The target is histone H1 from Bacillota, or possibly one domain of it: MKIKLSGIGALIKALNSETVNPRIKEAVKKNGADMHQKALELVPVDTGTLKRSITLEIKDGGLTAEVKEHTEYGVYLELGTRYMAAQPYMRPALNFVKDKFRNDLKKAVD

The starting binder is a nanobody, numbered sequentially along its chain: QVQLQESGGGLVMTGGSLRLSCAVSGRTDSLLNVAWFRQAPGKEREFVSGMLWPRGSTYSADSVKDRFTISRDKTKNTVYLQMNSLKPEDTAVYYCAASSVFDPYRRYDPSGYDYWGQGTQVTVSS

A model of the two together, with the target as the first chain:
């Protein structure tokens, strides 16, 4: 399972990429790091293999931050199953940073 | 695509200081963290100090945390390791390493890093 932040839309809107591009990349990396840390805080402690699998990666030349877990069962923990209640950690981490990320992108393009 | 080049190594007396530099070039926009490792003759490469670039947070091995400080110059894409109160056991080849993937549980392990420099020799004499 993965969540991501993208600055590509804001870069397209700016039309002047040389000044705005580094600011967008900075916003992506800082908010991506905050989202990753939040996911680590929210993941249940008794799932140590899952917690150890949660990585942050910067893609698309600095314009995308991706937080990903690398297990086959992480999605079932997030969404729950017929026999297990949901214990979300990825969606709440995204929600935690989403407003700050949007605001940082607005500042980057000004 | 990323090149790392260490400099600043040399011979220094016990109790002395050195500052290592790691110049980072190439396609650096995706880099997240940079770390220093060291390898003494006949030993495995061991973690020294690292930095998660976007947050500016640092992490260091217990054996050096009171003596070594990692820092960076944002304008030069350069990372420094200030080494104070050097001891003979600090003698090693020091490597700079970097990655576009940050794995908090592999940050102390060479497998957590994709790009490596050639190393710079630090020798601490009695």
């Amino acid at each position: 399972m993965k969540i991501k932040l993208s600055g590509i839309g804001a870069l397209i809107k700016a039309l002047n990429s040389e000044t705005v591009n580094p600011r967008i990349k900075e916003a992506v990396k800082k908010n991506g790091a905050d989202m990753h840390q939040k996911a680590l805080e929210l993941v249940p402690v008794d799932t140590g293999t899952l917690k150890r699998s949660i990585t942050l990666e910067i893609k698309d030349g600095g314009l995308t931050a991706e937080v990903k877990e690398h297990t086959e069962y992480g999605v079932y923990l997030e969404l729950g199953t017929r026999y297990m209640a949901a214990q979300p950690y990825m969606r709440p981490a995204l929600n935690f940073v989403k407003d700050k990320f949007r605001n940082d992108l607005k500042k980057a393009v000004d | 695509q990323v090149q790392l080049q260490e400099s600043g190594g040399g011979l220094v007396m016990t109790g002395g200081s050195l500052r290592l530099s790691c110049a980072v070039s190439g396609r650096t926009d995706s880099l997240l963290n940079v770390a220093w490792f060291r390898q003494a003759p006949g030993k495995e490469r061991e973690f020294v100090s690292g930095m998660l670039w976007p947050r500016g947070s640092t992490y260091s091995a217990d054996s050096v945390k009171d003596r070594f400080t990692i820092s960076r110059d944002k304008t030069k894409n350069t990372v420094y390791l200030q080494m104070n109160s050097l001891k003979p056991e600090d003698t090693a080849v020091y490597y700079c390493a970097a990655s576009s993937v940050f794995d908090p549980y592999r940050r102390y392990d060479p497998s957590g890093y994709d790009y490596w420099g050639q190393g710079t020799q630090v020798t601490v004499s009695s």

Every structure and binding effect described here is computed rather than measured.

Tighter or looser binding after D29→W? Much looser, by prediction. The binder's D29, in CDR1, lies against the target's K25, forms a salt bridge with it and makes a backbone hydrogen bond to the target's K29. With tryptophan, the nanobody has no reliable placement. Trading a small acid for a bulky, neutral ring beside two lysines probably gives up a useful charge pairing.

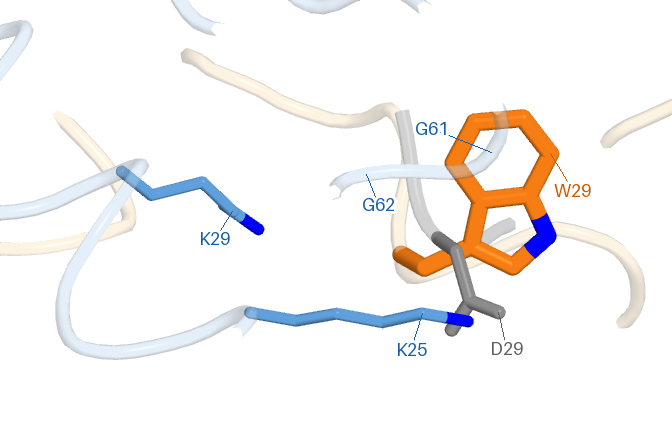
D29→W beside target K25 and K29, with the old side chain gray, the new one orange and the target's residues blue. Dashes in these pictures mark polar contacts in a single prediction; some don't hold up in repeat predictions, and the text doesn't count them.

Would S30→R hurt the binder's grip on the target? Yes, it is predicted to weaken binding greatly. The binder's S30, also in CDR1, rests against the target's I58, and the arginine version finds no convincing binding position. A long, charged side chain may be hard to accommodate next to that hydrophobic residue.

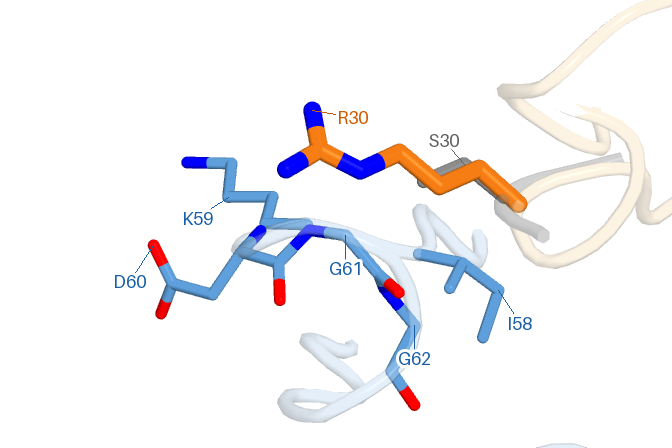
S30→R laid onto the earlier design's pose, near target I58, K59 and D60.

True or false: with F102→S, the nanobody binds less well than the best design so far. True, and the predicted loss is large. F102, in CDR3, leans on the target's H36 and pairs with its L56 through a backbone hydrogen bond. Serine leaves the complex uncertain. It could in principle make the same backbone bond, so the missing ring is the likelier problem.

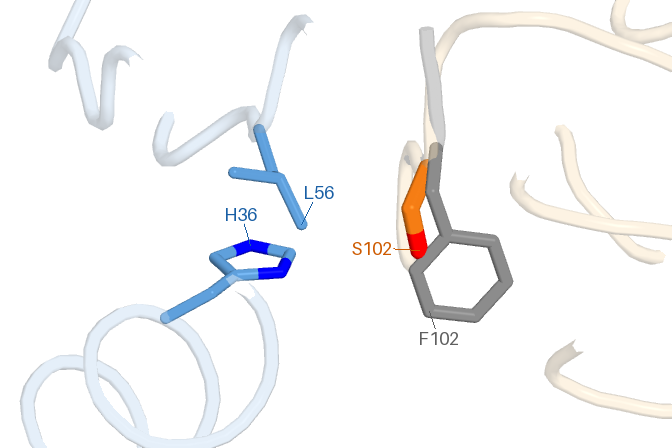
F102→S with target H36 and L56.

What's the binding outcome of Y105→S? A predicted improvement. At this CDR3 position, both tyrosine and serine touch the target's R52, while the binder's neighboring P104 loses its contact with the target's H36. The contacts don't explain the gain, though they suggest that R52 needs no aromatic partner. The S105 variant becomes the best design so far.

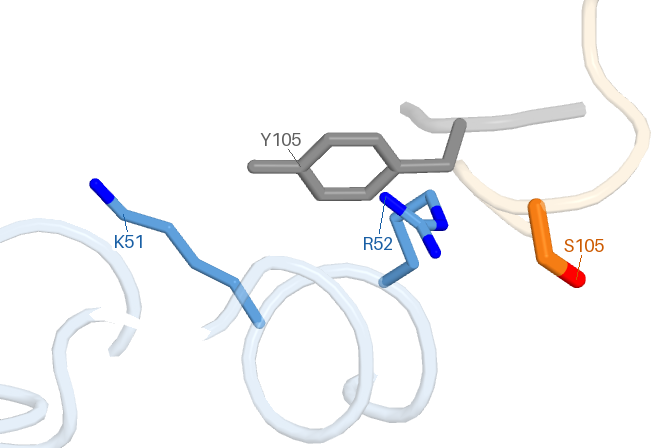
Y105→S with target K51 and R52.

Does F102→L make binding tighter or looser? Looser, in the prediction. Leucine preserves the H36 contact and the backbone bond to L56, and also nestles against L56. Over in CDR2, however, the binder's R55 leaves the target's A33 and Q37 and ends up near its like-charged K30 and K100. Perhaps the flat phenylalanine ring seats the whole nanobody better than a branched side chain does. F102 stays.

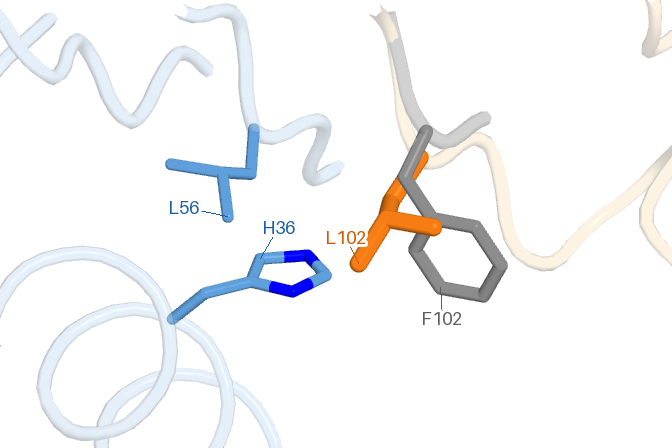
F102→L with target H36 and L56.

Would S100→Y + V101→H loosen the binder's hold? Yes, the expected weakening is severe. In CDR3, S100 makes a backbone hydrogen bond with the target's I58, and V101 sits against its E57. With both replaced, no dependable complex emerges. Two rings may crowd a stretch that has to lie close to the target's strand, but either replacement could be responsible.

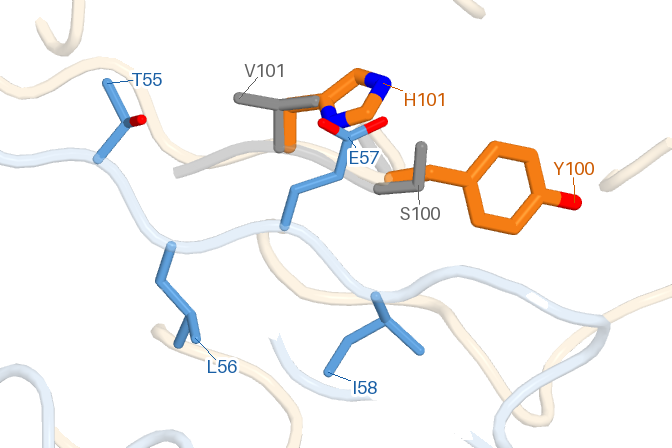
S100→Y + V101→H laid onto the earlier design's pose, along target T55 to I58.

True or false: D103→L + S105→Q leaves the nanobody binding less well than the best design so far. True, by a wide predicted margin. Beforehand, these CDR3 residues meet the target's T55 and R52, respectively. Afterward, the binder cannot be placed with any certainty. A hydrophobic branch at 103 or a longer side chain at 105 might disturb the loop, and this design cannot separate the two.

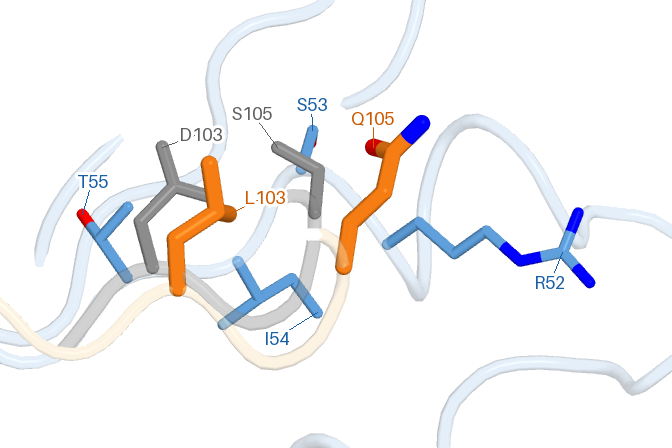
D103→L + S105→Q with target R52, I54 and T55.

What happens to binding with V101→P + P104→K? A large predicted reduction. The CDR3 residues V101 and P104 touch the target's E57 and R52, respectively, and the variant has no trustworthy pose. Proline at 101 could distort the backbone between two residues that hydrogen-bond to the target's strand. Lysine at 104 could loosen the loop and bring positive charge toward R52. Either is plausible.

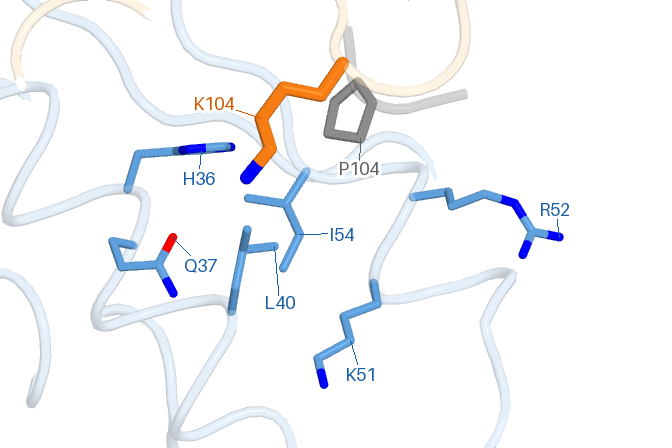
P104→K laid onto the earlier design's pose, near target L40, K51 and R52.

Tighter or looser after D29→Y + R55→Y? Far looser, as modelled. The binder gives up salt bridges in both CDR1 and CDR2: D29 with the target's K25, and R55 with the target's D34. R55 also lay along A33 and Q37. The double tyrosine variant has no clear way to sit. That echoes the tryptophan result at 29, so it says little about position 55 alone.

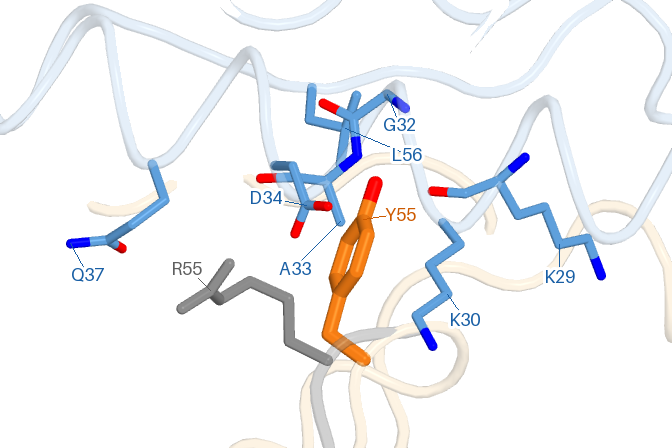
R55→Y laid onto the earlier design's pose, near target A33, D34 and Q37.

Would S105→E hurt the nanobody's grip? Yes, computed binding weakens. An acid near the target's R52 might seem a natural match, but the glutamate only grazes the arginine that serine sat against, and no salt bridge forms. Its length or charge may suit this spot in CDR3 poorly. Serine stays.

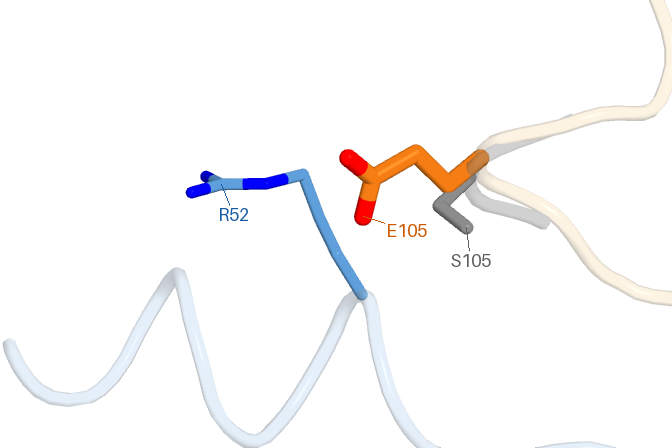
S105→E with target R52.

True or false: with L32→D + R55→K, the binder falls behind the best design so far. True, it is predicted to bind far less well. L32, in CDR1, covers the target's L56, E57 and I58, while R55 pairs with its D34. The variant yields no credible binding arrangement. Lysine retains the positive charge, so suspicion falls more on aspartate, which would face two hydrophobic residues and another acid. Neither replacement is tested alone.

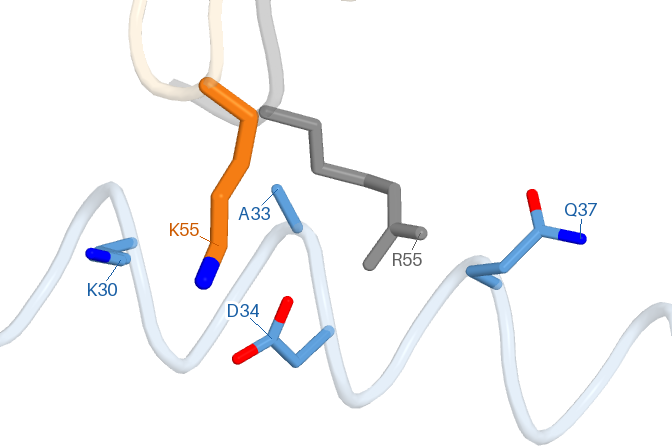
R55→K laid onto the earlier design's pose, near target K30, A33 and D34.

What's the binding outcome of L32→V + R55→L? An improvement in predicted binding. Valine keeps the contacts with the target's L56 and I58 but drops E57. Leucine stays on A33, giving up Q37 and the D34 salt bridge. Elsewhere, the binder's S30 gains a hydrogen bond to the backbone of the target's G62, and its framework residue K74 comes near the like-charged K30 of the target.

The D34 salt bridge is apparently dispensable, and hydrophobic side chains seem to suit both spots. The credit belongs to the pair, and both replacements are carried forward.

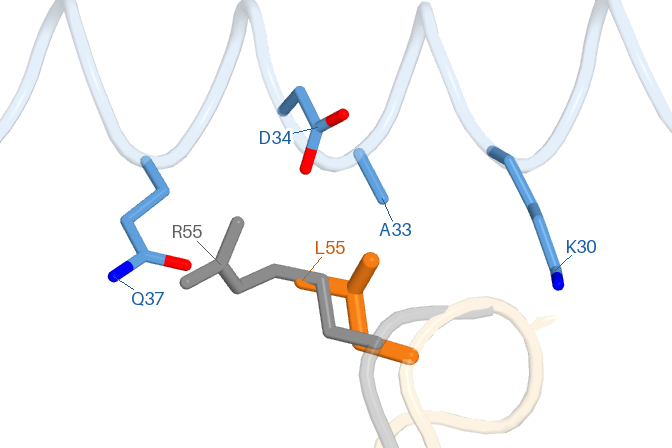
R55→L with target K30, A33, D34 and Q37.

Is binding tighter or looser with D103→G + S105→N? Tighter, according to the prediction. Where aspartate met the target's T55, glycine just brushes its H36 and I54. Asparagine remains against R52, without the backbone hydrogen bond that serine has at this stage. Meanwhile, the binder's V101 picks up T55 and its P104 reaches the target's L40. Glycine's flexibility may let CDR3 settle more snugly, although its effect cannot be separated from asparagine's. This is now the best design so far.

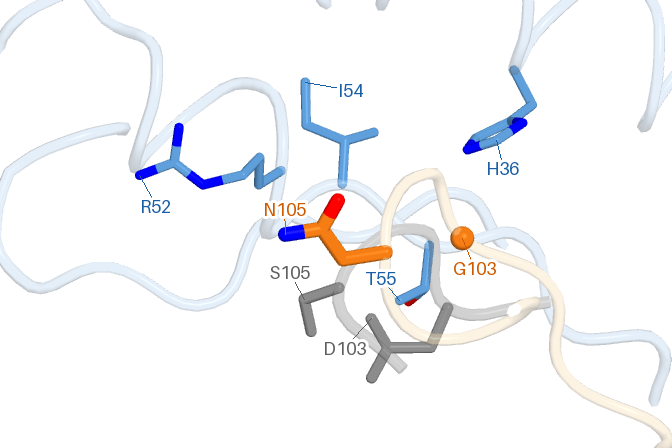
D103→G + S105→N with target H36, R52, I54 and T55.

Would S30→W weaken the binder's hold on the target? Yes, predicted binding declines. Tryptophan keeps serine's contact with the target's I58 and adds one with G61, so touching more of the target is not enough. The contacts leave the loss unexplained, but together with the arginine result it suggests that this CDR1 position prefers a small residue. S30 stays.

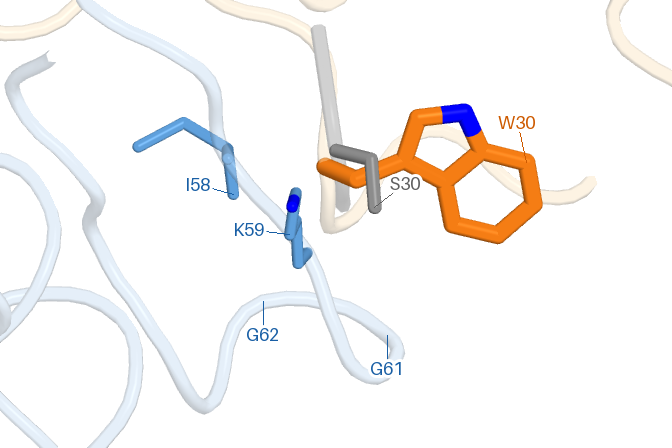
S30→W with target I58, G61 and G62.

True or false: D29→N + P104→E binds less well than the best design so far. True, and the computed drop is steep. D29 had its salt bridge to the target's K25, and P104 lay against the target's L40 and R52. The variant's position on the target is unresolved. Asparagine keeps roughly the shape of aspartate without the charge, while glutamate puts a flexible acid beside a leucine. Either change, or both, could account for the loss.

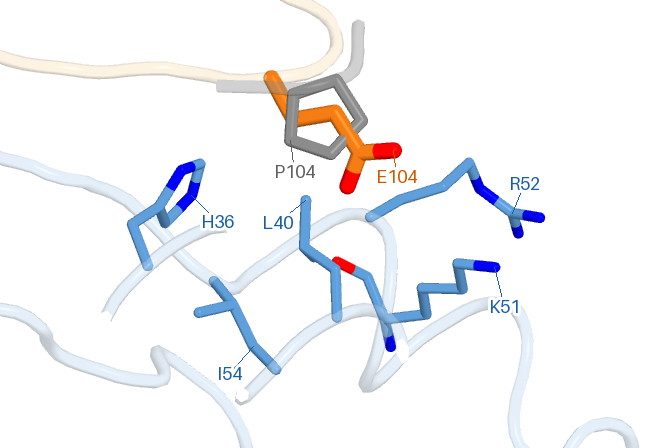
P104→E laid onto the earlier design's pose, near target L40, K51 and R52.

What does P104→A + R106→H do to binding? The prediction shows no meaningful shift. In CDR3, alanine keeps the contact with the target's R52 but loses L40. R106 only skimmed the target's T55, and histidine has no lasting contact at all. The binder's N105 gains a hydrogen bond to the backbone of R52, which may offset the losses. Proline therefore seems not to be essential at 104, but with no gain, neither replacement is kept.

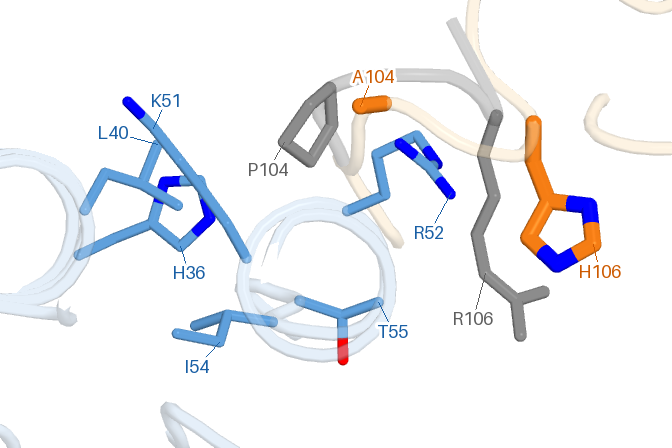
P104→A + R106→H with target L40, R52 and T55.

The best design overall carries L32→V + R55→L + D103→G + Y105→N, with position 105 passing through serine on the way. Its predicted binding is far better than that of the starting nanobody, and its interface is modelled with confidence.

Its sequence is: QVQLQESGGGLVMTGGSLRLSCAVSGRTDSLVNVAWFRQAPGKEREFVSGMLWPLGSTYSADSVKDRFTISRDKTKNTVYLQMNSLKPEDTAVYYCAASSVFGPNRRYDPSGYDYWGQGTQVTVSS

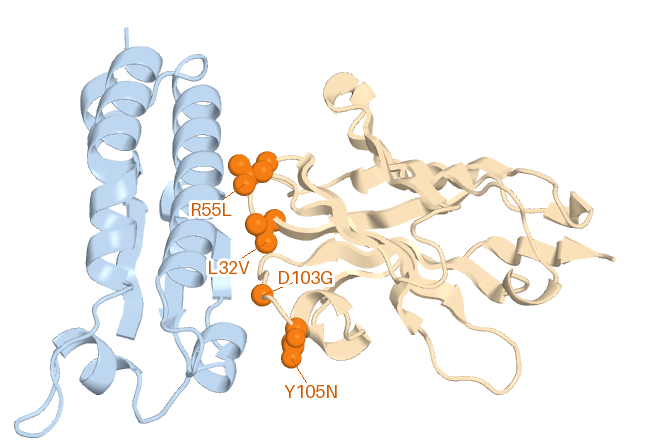
The whole final complex, with the target pale blue, the binder pale orange and the side chains that differ from the start as orange spheres.

So what does this target want from a binder? The predictions favor a CDR3 that lies along the target's strand, with the binder's S100 and F102 making backbone hydrogen bonds to I58 and L56, and V101 resting on T55 and E57. Phenylalanine at 102, against the target's H36, does better than leucine and far better than serine. Further along the loop, the preference is for compact, uncharged residues: glycine at 103 together with asparagine at 105, and proline or perhaps alanine at 104, near the target's L40 and R52.

In CDR1, the predictions favor aspartate at 29 to pair with the target's K25, a small residue at 30, and a hydrophobic one such as valine at 32 over the target's L56 and I58. In CDR2, P54 meets the target's K29 and A33, and leucine at 55, alongside V32, serves well without a salt bridge.

They argue against removing the acid at 29, adding bulk at 30 or putting glutamate at 105. On the weaker evidence of paired replacements, they also discourage charge at 32 or 104, rings at 100 and 101, proline at 101, and leucine at 103 combined with glutamine at 105.